Engineer: The target is a cellulose binding domain-containing protein from Pseudonocardiaceae.

Target sequence: MATARVTSSWQGGFQADVTVTNTGTARLNGWTVTWAKSGDQTINSLWNGRLTQTGTSVSVDDVGWNGTLAPGASGSFGYTASGATSTPELTCRVR

Starting minibinder sequence: NEDDDEGGPLGRLRRRVRKFFREFFEQMRIKIALFRREMREALRRRGDPHLLRDMRIQTRAFFQNMRKSFADGRAALLDILQ

Computed backbone of the complex, before any changes:
């Protein structure tokens, strides 16, 4: 399960955190979070994740240390973006 | 006893811990570099009346996220050490 939250905003930009939580009973061994960005949004910085962009599709993979999740555990990544502050609908795939 | 130094349970634990710290501090270095770049770019807008407020907001957000990253890292390391 993945949840995005805007943690700070300023003129022309914002910072968001995305938390991936293992709500199941088995250990996860990696995750990928995907969403569609708005047409004028630009991701300026991203950390604790591996960013891939294709058109409006944004995909973020774990970086290893934050991808192995015991049941109930969470990992996260963060980013800054320009454009309208938004919390997109996220899709989370796990391994 | 020499066979256990590299291939045994302790050797595997040492490698997992070393991998964890390599990956974790690589990401912390990246995050710091990205923050420094964003502050440099903000300073290029010296005529912006909101510059100091925005820089203070971004700096607070950076340190809040650093705390979260270290908390997440501690939890991940403890899971490895179990």
């Amino acid at each position: 399960m993945a949840t995005a939250r805007v943690t700070s905003s300023w003129q022309g930009g914002f910072q968001a955190d995305v938390t991936v939580t293992n709500t199941g009973t088995a250990r996860l061994n990696g995750w990928t979070v995907t969403w569609a960005k708005s047409g004028d949004q630009t991701i300026n910085s991203l950390w604790n994740g591996r960013l891939t962009q294709t058109g409006t599709s944004v995909s973020v993979d774990d970086v290893g240390w934050n991808g192995t999740l015991a049941p109930g555990a969470s990992g996260s990544f963060g980013y800054t973006a320009s454009g309208a502050t938004s919390t997109p609908e996220l899709t989370c795939r796990v391994r | 006893n020499e066979d256990d130094d590299e291939g045994g349970p302790l050797g595997r634990l040492r490698r997992r811990v070393r991998k964890f710290f390599r990956e974790f501090f690589e990401q912390m270095r990246i995050k710091i570099a990205l923050f420094r770049r964003e502050m440099r770019e903000a300073l290029r807008r010296r005529g912006d009346p909101h510059l100091l407020r925005d820089m203070r907001i971004q700096t607070r957000a950076f340190f809040q996220n650093m705390r979260k990253s270290f908390a997440d890292g501690r939890a991940a390391l403890l899971d490895i050490l179990q």

Analyst: All structures and binding effects here are computed estimates that only experiments could confirm.

Engineer: The first round is Q58R, in the binder's second helix, where glutamine rests against target W10. What happens?

Analyst: The variant is predicted to bind more tightly and becomes the template, the design on which further substitutions are made. R58 still lies against W10. Its positively charged guanidinium group may suit the electron-rich tryptophan ring better than a neutral amide does.

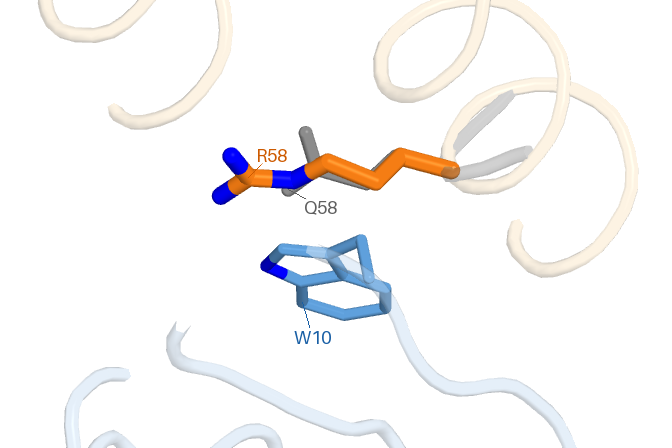
Binder Q58R beside target W10, with the old side chain in gray, the new one in orange and the target in blue. Only one of the repeated predictions is pictured each time, with dashes for its possible hydrogen bonds; a bond that most other predictions lack is treated as absent in the text.

Engineer: What about E38V/R58A? Binder E38, in the first helix, hydrogen-bonds to target S45 and T80, and R58 has that W10 contact.

Analyst: This is a far poorer predicted binder, with no reliable bound arrangement. Valine cannot make glutamate's side-chain hydrogen bonds, and alanine offers little surface to a ring. Either loss, or both, could be responsible.

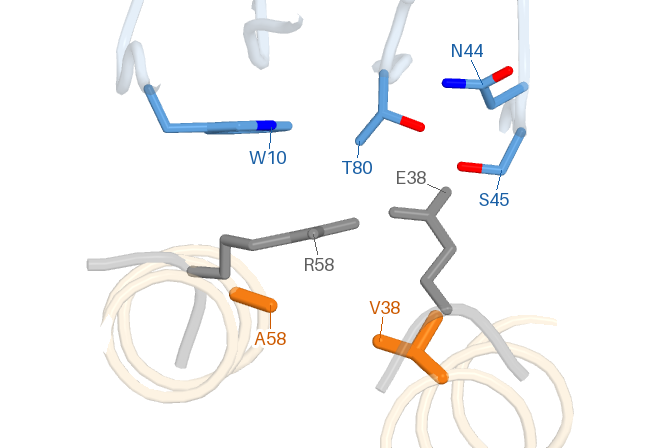
Binder E38V/R58A with target W10, N44, S45 and T80.

Engineer: In the second helix, A61 hydrogen-bonds through its backbone to target Q15. How does A61L fare?

Analyst: It comes out far behind in the prediction. Leucine touches target S8 and Q15, but binder D54 and N65 lose hydrogen bonds to target Q11 and D17, respectively, and binder E38 no longer nestles against target T80. The extra bulk probably shifts how the binder sits.

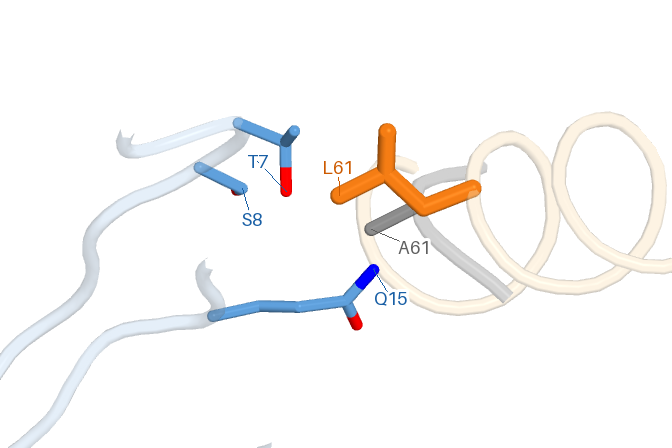
Binder A61L with target T7, S8 and Q15.

Engineer: Next is E23Q. This first-helix glutamate lies against target G64 and W65 and hydrogen-bonds to the W65 backbone.

Analyst: Predicted binding is about the same, so the template stays. Glutamine keeps those contacts and adds a hydrogen bond to the backbone of target V63. The negative charge seems dispensable, and the extra bond brings no evident gain.

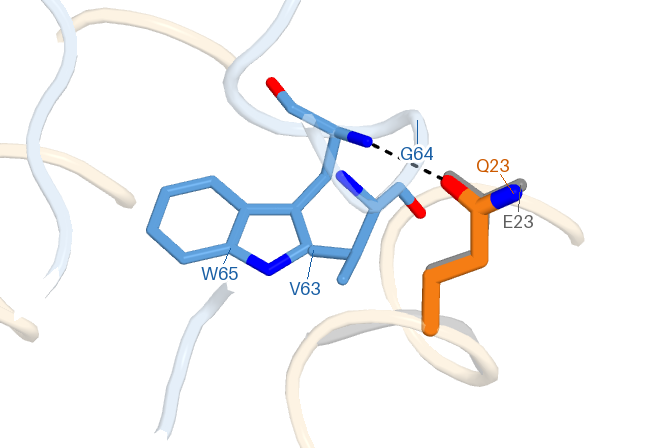
Binder E23Q with target V63, G64 and W65.

Engineer: Its neighbor F24 also leans on target W65. What does F24Y do?

Analyst: It is predicted to be tolerated, without benefit, and is not kept. Tyrosine preserves the aromatic contact with W65, and its hydroxyl apparently adds nothing useful.

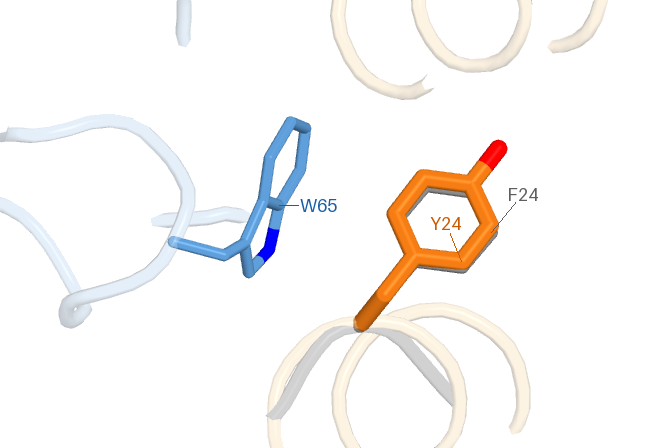
Binder F24Y beside target W65.

Engineer: E38Y/F62H changes both helices. E38 has its bonds to target S45 and T80, while F62 only grazes target Q15.

Analyst: The pair is predicted to be severely damaging, and the binder cannot be placed with confidence. A bulky ring replacing the hydrogen-bonded carboxylate at position 38 is a plausible cause, but this round alone cannot separate the substitutions.

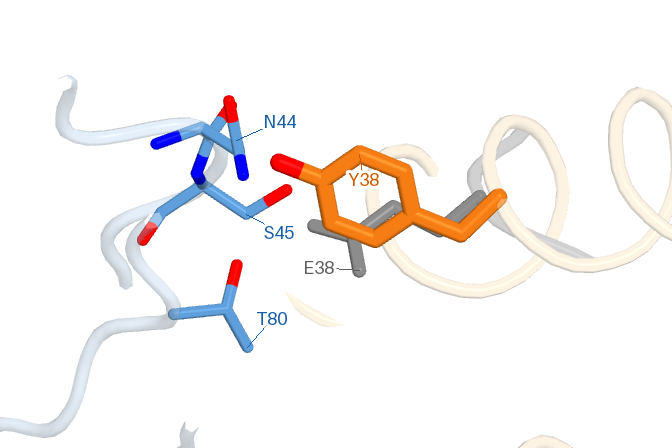
Binder E38Y, laid onto the earlier design's pose, with target N44, S45 and T80.

Engineer: And F20H/K68R? F20 in the first helix touches target W65, and K68 in the second touches target D17.

Analyst: The prediction is essentially level, so neither is carried forward. H20 still meets W65. R68 forms a salt bridge with D17 and a hydrogen bond to target T19, but it also approaches target R5. Repulsion between the arginines may offset the gains, though the histidine could have its own effect.

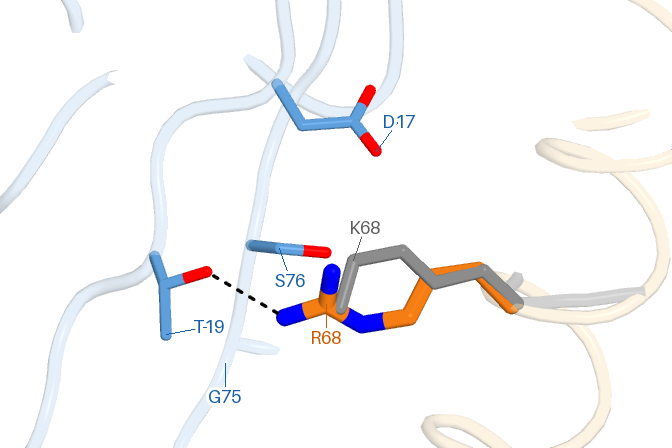
Binder K68R with target D17, T19, G75 and S76.

Engineer: Now L34M/R37A, in the first helix. L34 sits against target S45, while R37 hydrogen-bonds to S45 and the backbone of target N44.

Analyst: This variant is predicted to bind more weakly. Methionine reaches target L46 as well as S45, but A37 has no lasting contact. Losing arginine's bonds to this strand is the likelier cause, although neither substitution appears alone.

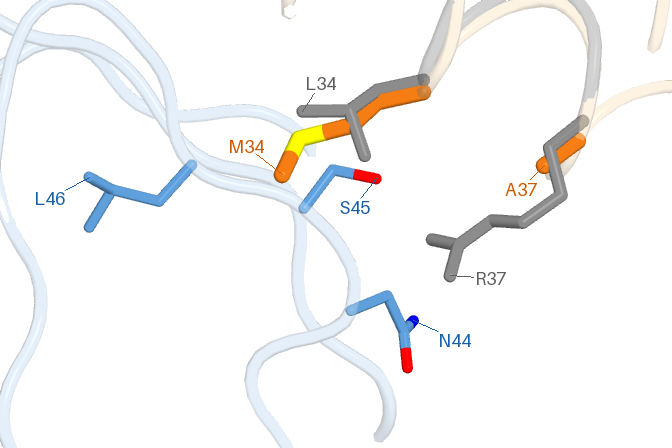
Binder L34M/R37A with target N44, S45 and L46.

Engineer: Binder L43, further along that helix, has no stable contact with the target. Does L43M matter?

Analyst: It leaves predicted binding much as it was, and the template is unchanged. Methionine does not engage the target either, as might be expected for a conservative swap away from the interface.

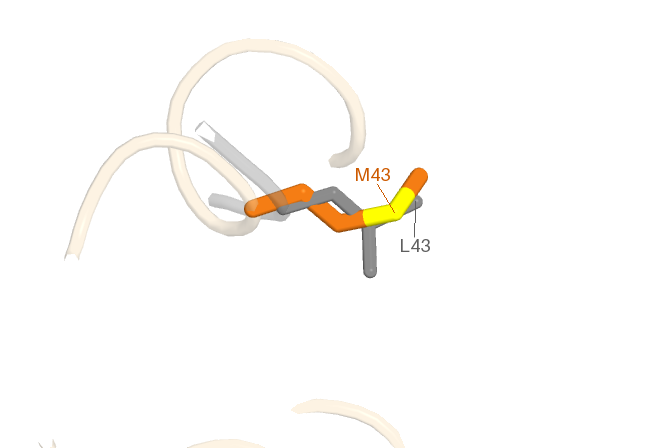
Binder L43M, with no target residue close enough to be drawn.

Engineer: E26, also in the first helix, likewise lacks a steady partner on the target. What about E26R?

Analyst: It is predicted to bind far more weakly. R26 has no steady partner either. Binder A76 gains contact with target W65, but binder E23 loses its contact with target G64 and its bond to the W65 backbone, and binder D54 loses its bond to target Q11. Reversing the charge may disturb the interface indirectly, since direct contacts at position 26 do not explain the result.

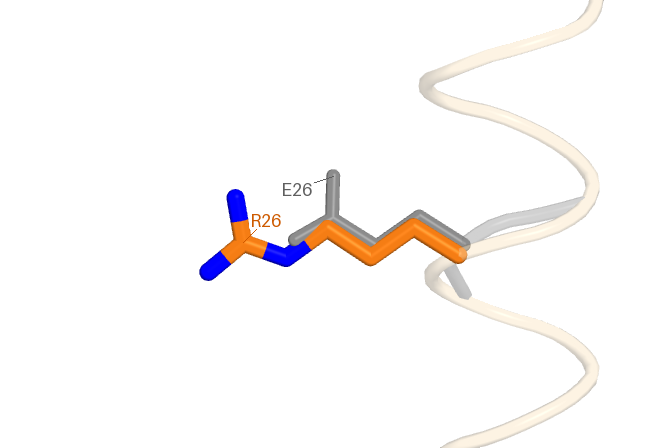
Binder E26R, with no target residue near enough to show.

Engineer: Take F24M/S69D. F24 rests on target W65, and S69, in the second helix, hydrogen-bonds to target N48.

Analyst: That gives a much poorer predicted binder. M24 and D69 retain those contacts, D69 also touches W65, and binder I57 meets target S8. However, binder E38 loses its packing against target T80, and binder D54 and A61 lose their bonds to target Q11 and Q15. The missing ring, the added charge or both may unsettle the fit.

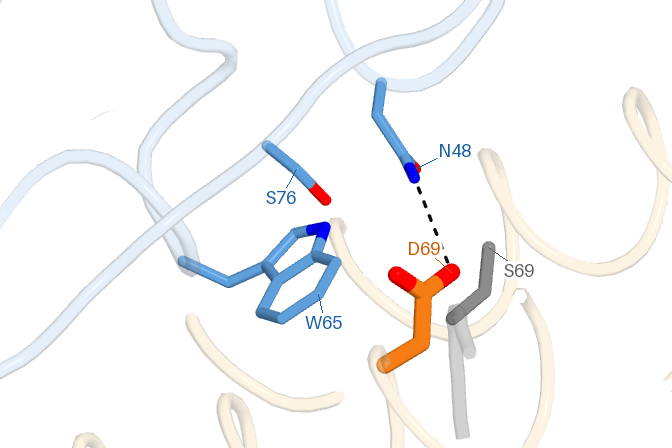
Binder S69D with target N48, W65 and S76.

Engineer: This round combines E23Q/L34Q. In the template, E23 contacts target G64 and W65, and L34 contacts target S45.

Analyst: The pair comes out ahead in the prediction and joins Q58R in the template. Q23 keeps the glutamate's contacts, while Q34 stays against S45 and adds a hydrogen bond to the backbone of target L46. An amide may suit that accessible strand backbone. E23Q alone made little difference, so the gain could come from L34Q or depend on the combination.

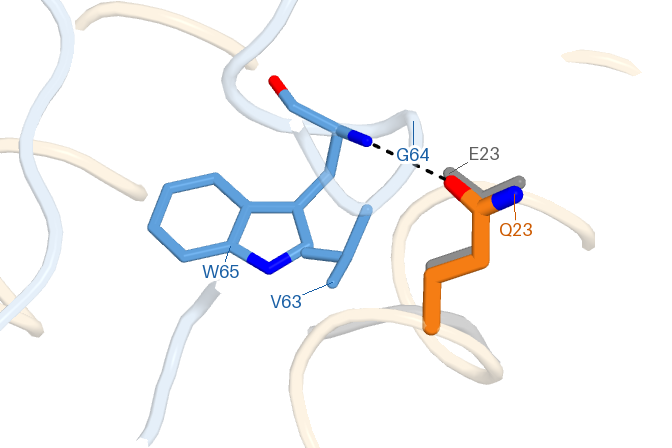
Binder E23Q alongside target V63, G64 and W65.

Engineer: What of K31Q? This first-helix lysine lies against target W47.

Analyst: It is predicted to be advantageous and enters the template. Q31 still lies against W47, while contacts on the second helix rearrange. Binder N65 now hydrogen-bonds to target Q15 instead of D17 and W47, and binder A61 loses its bond to Q15. A neutral side chain of similar reach may fit better here, though the contacts offer no clear explanation.

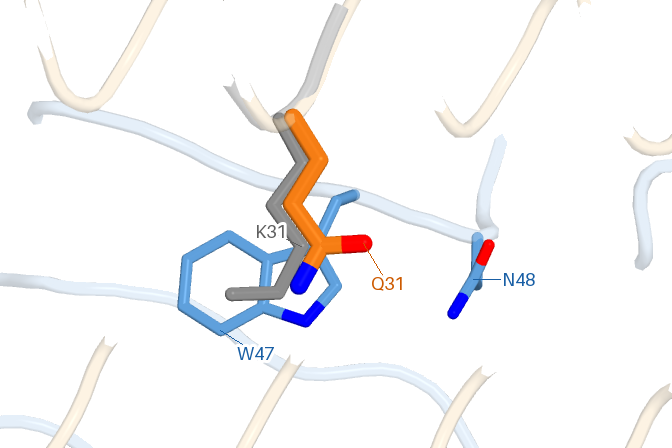
Binder K31Q with target W47 and N48.

Engineer: Now F62H comes by itself. In this template, F62 has no persistent contact with the target.

Analyst: It is predicted to be tolerated, with no gain, and is not adopted. H62 stays out of the interface too. This points to E38Y as the damaging part of E38Y/F62H, although the template has changed since that round.

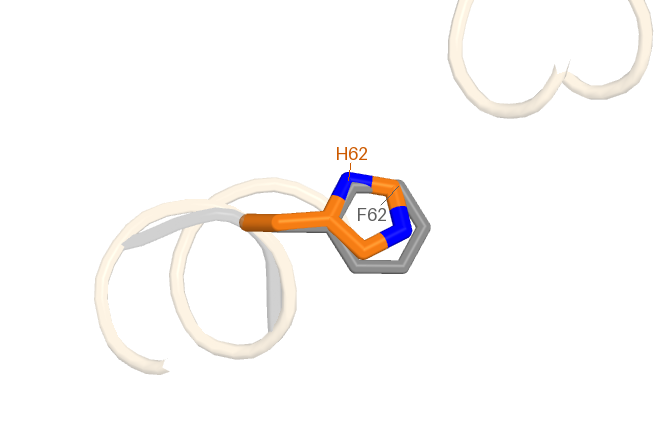
Binder F62H, with no target residue within drawing distance.

Engineer: Q34L restores the original leucine, replacing the glutamine that touches target S45 and bonds to the L46 backbone. What follows?

Analyst: The two come out about even in the prediction, so Q34 stays. Leucine gives up the hydrogen bond but touches target S45 and W47, while binder Q27 loses its packing against target N48. Nonpolar contact may compensate for the bond. Glutamine thus seems unnecessary in this template, which cautions against crediting it alone for the earlier gain.

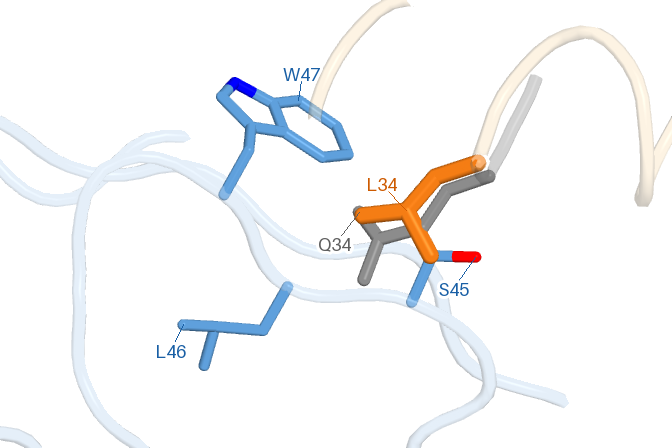
Binder Q34L with target S45, L46 and W47.

Engineer: Q31N keeps the amide but shortens the side chain resting on target W47 by one carbon. How does it compare?

Analyst: It falls far behind in the prediction. N31 still touches W47 and gains a hydrogen bond to target N48. Yet binder Q27 loses its bond to the N48 backbone, and binder E38 loses its hold on target T80. The shorter amide may draw the helix into a position that spoils those interactions.

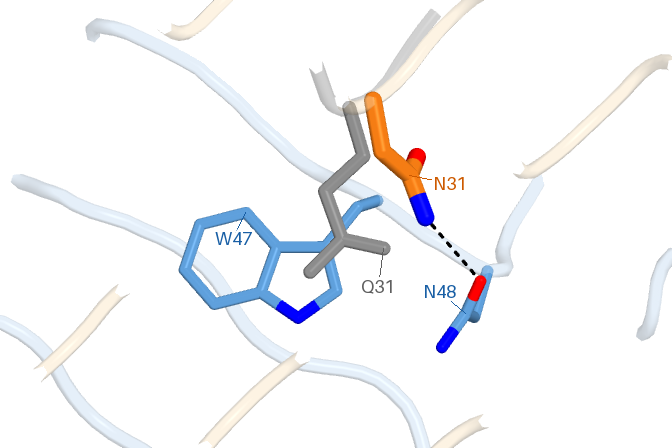
Binder Q31N with target W47 and N48.

Engineer: And E38R, at the glutamate that hydrogen-bonds to target S45 and T80?

Analyst: It is predicted to bind much more weakly. Arginine makes neither bond and rests against target N44 instead, and binder D54 loses its bond to the backbone of target Q11. The serine and threonine hydroxyls probably favor a carboxylate acceptor, which also fits the poor predictions for the pairs containing E38V and E38Y.

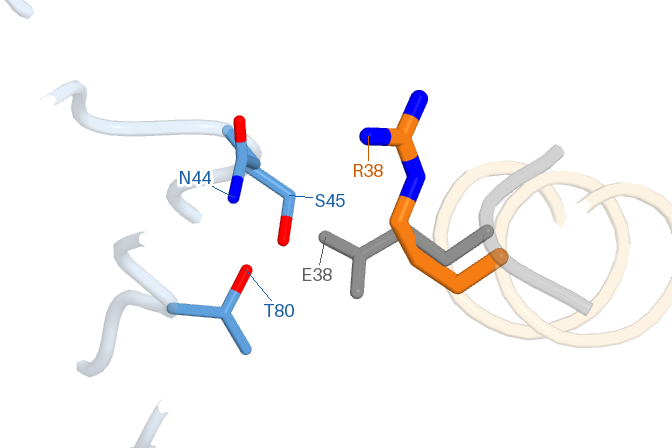
Binder E38R with target N44, S45 and T80.

Engineer: Which design is best overall?

Analyst: The one carrying E23Q/K31Q/L34Q/Q58R. It is a far better predicted binder than the starting design, and its interface is modelled with confidence.

Final sequence: NEDDDEGGPLGRLRRRVRKFFRQFFEQMRIQIAQFRREMREALRRRGDPHLLRDMRIRTRAFFQNMRKSFADGRAALLDILQ

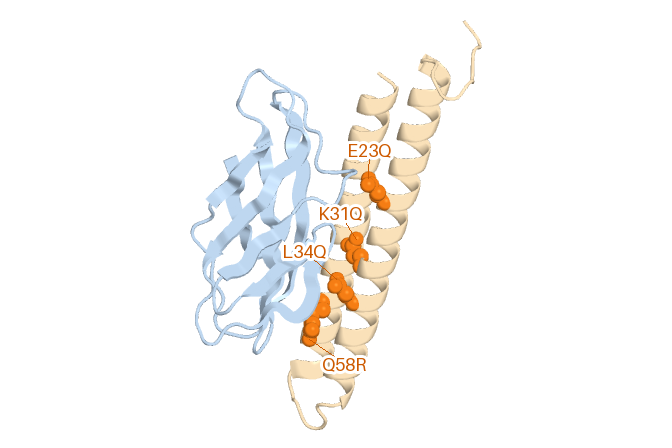
The whole final complex, with the target in pale blue, the binder in pale orange and side chains that differ from the start as orange spheres.

Engineer: So what does this target want from a binder?

Analyst: The predictions favor covering three target tryptophans. W10 is met by binder D54 and R58, with arginine preferred over glutamine at 58. W47 is met by binder Q31 and N65, with glutamine preferred over lysine at 31, and strongly over asparagine. W65 is surrounded by binder F20, Q23, F24 and D72. That patch accepts glutamate or glutamine at 23, tyrosine at 24 and, at least alongside K68R, histidine at 20.

They also favor hydrogen bonds to the target's strands. Binder E38 supplies a carboxylate for target S45 and T80, and binder R37, which bonds to target N44 and S45, appears worth keeping. Position 34 takes glutamine or leucine. Binder Q27 and S69 bond to target N48, and binder D79 pairs with target R27, though no round isolates their contributions.

The predictions argue against replacing E38, putting a bulky leucine at 61, shortening Q31 or combining F24M/S69D. They also disfavor arginine at 26, even though it has no steady contact with the target. Several poorer variants gain a contact while losing others, so the favored side chains are those that suit their own patch and keep both helices seated.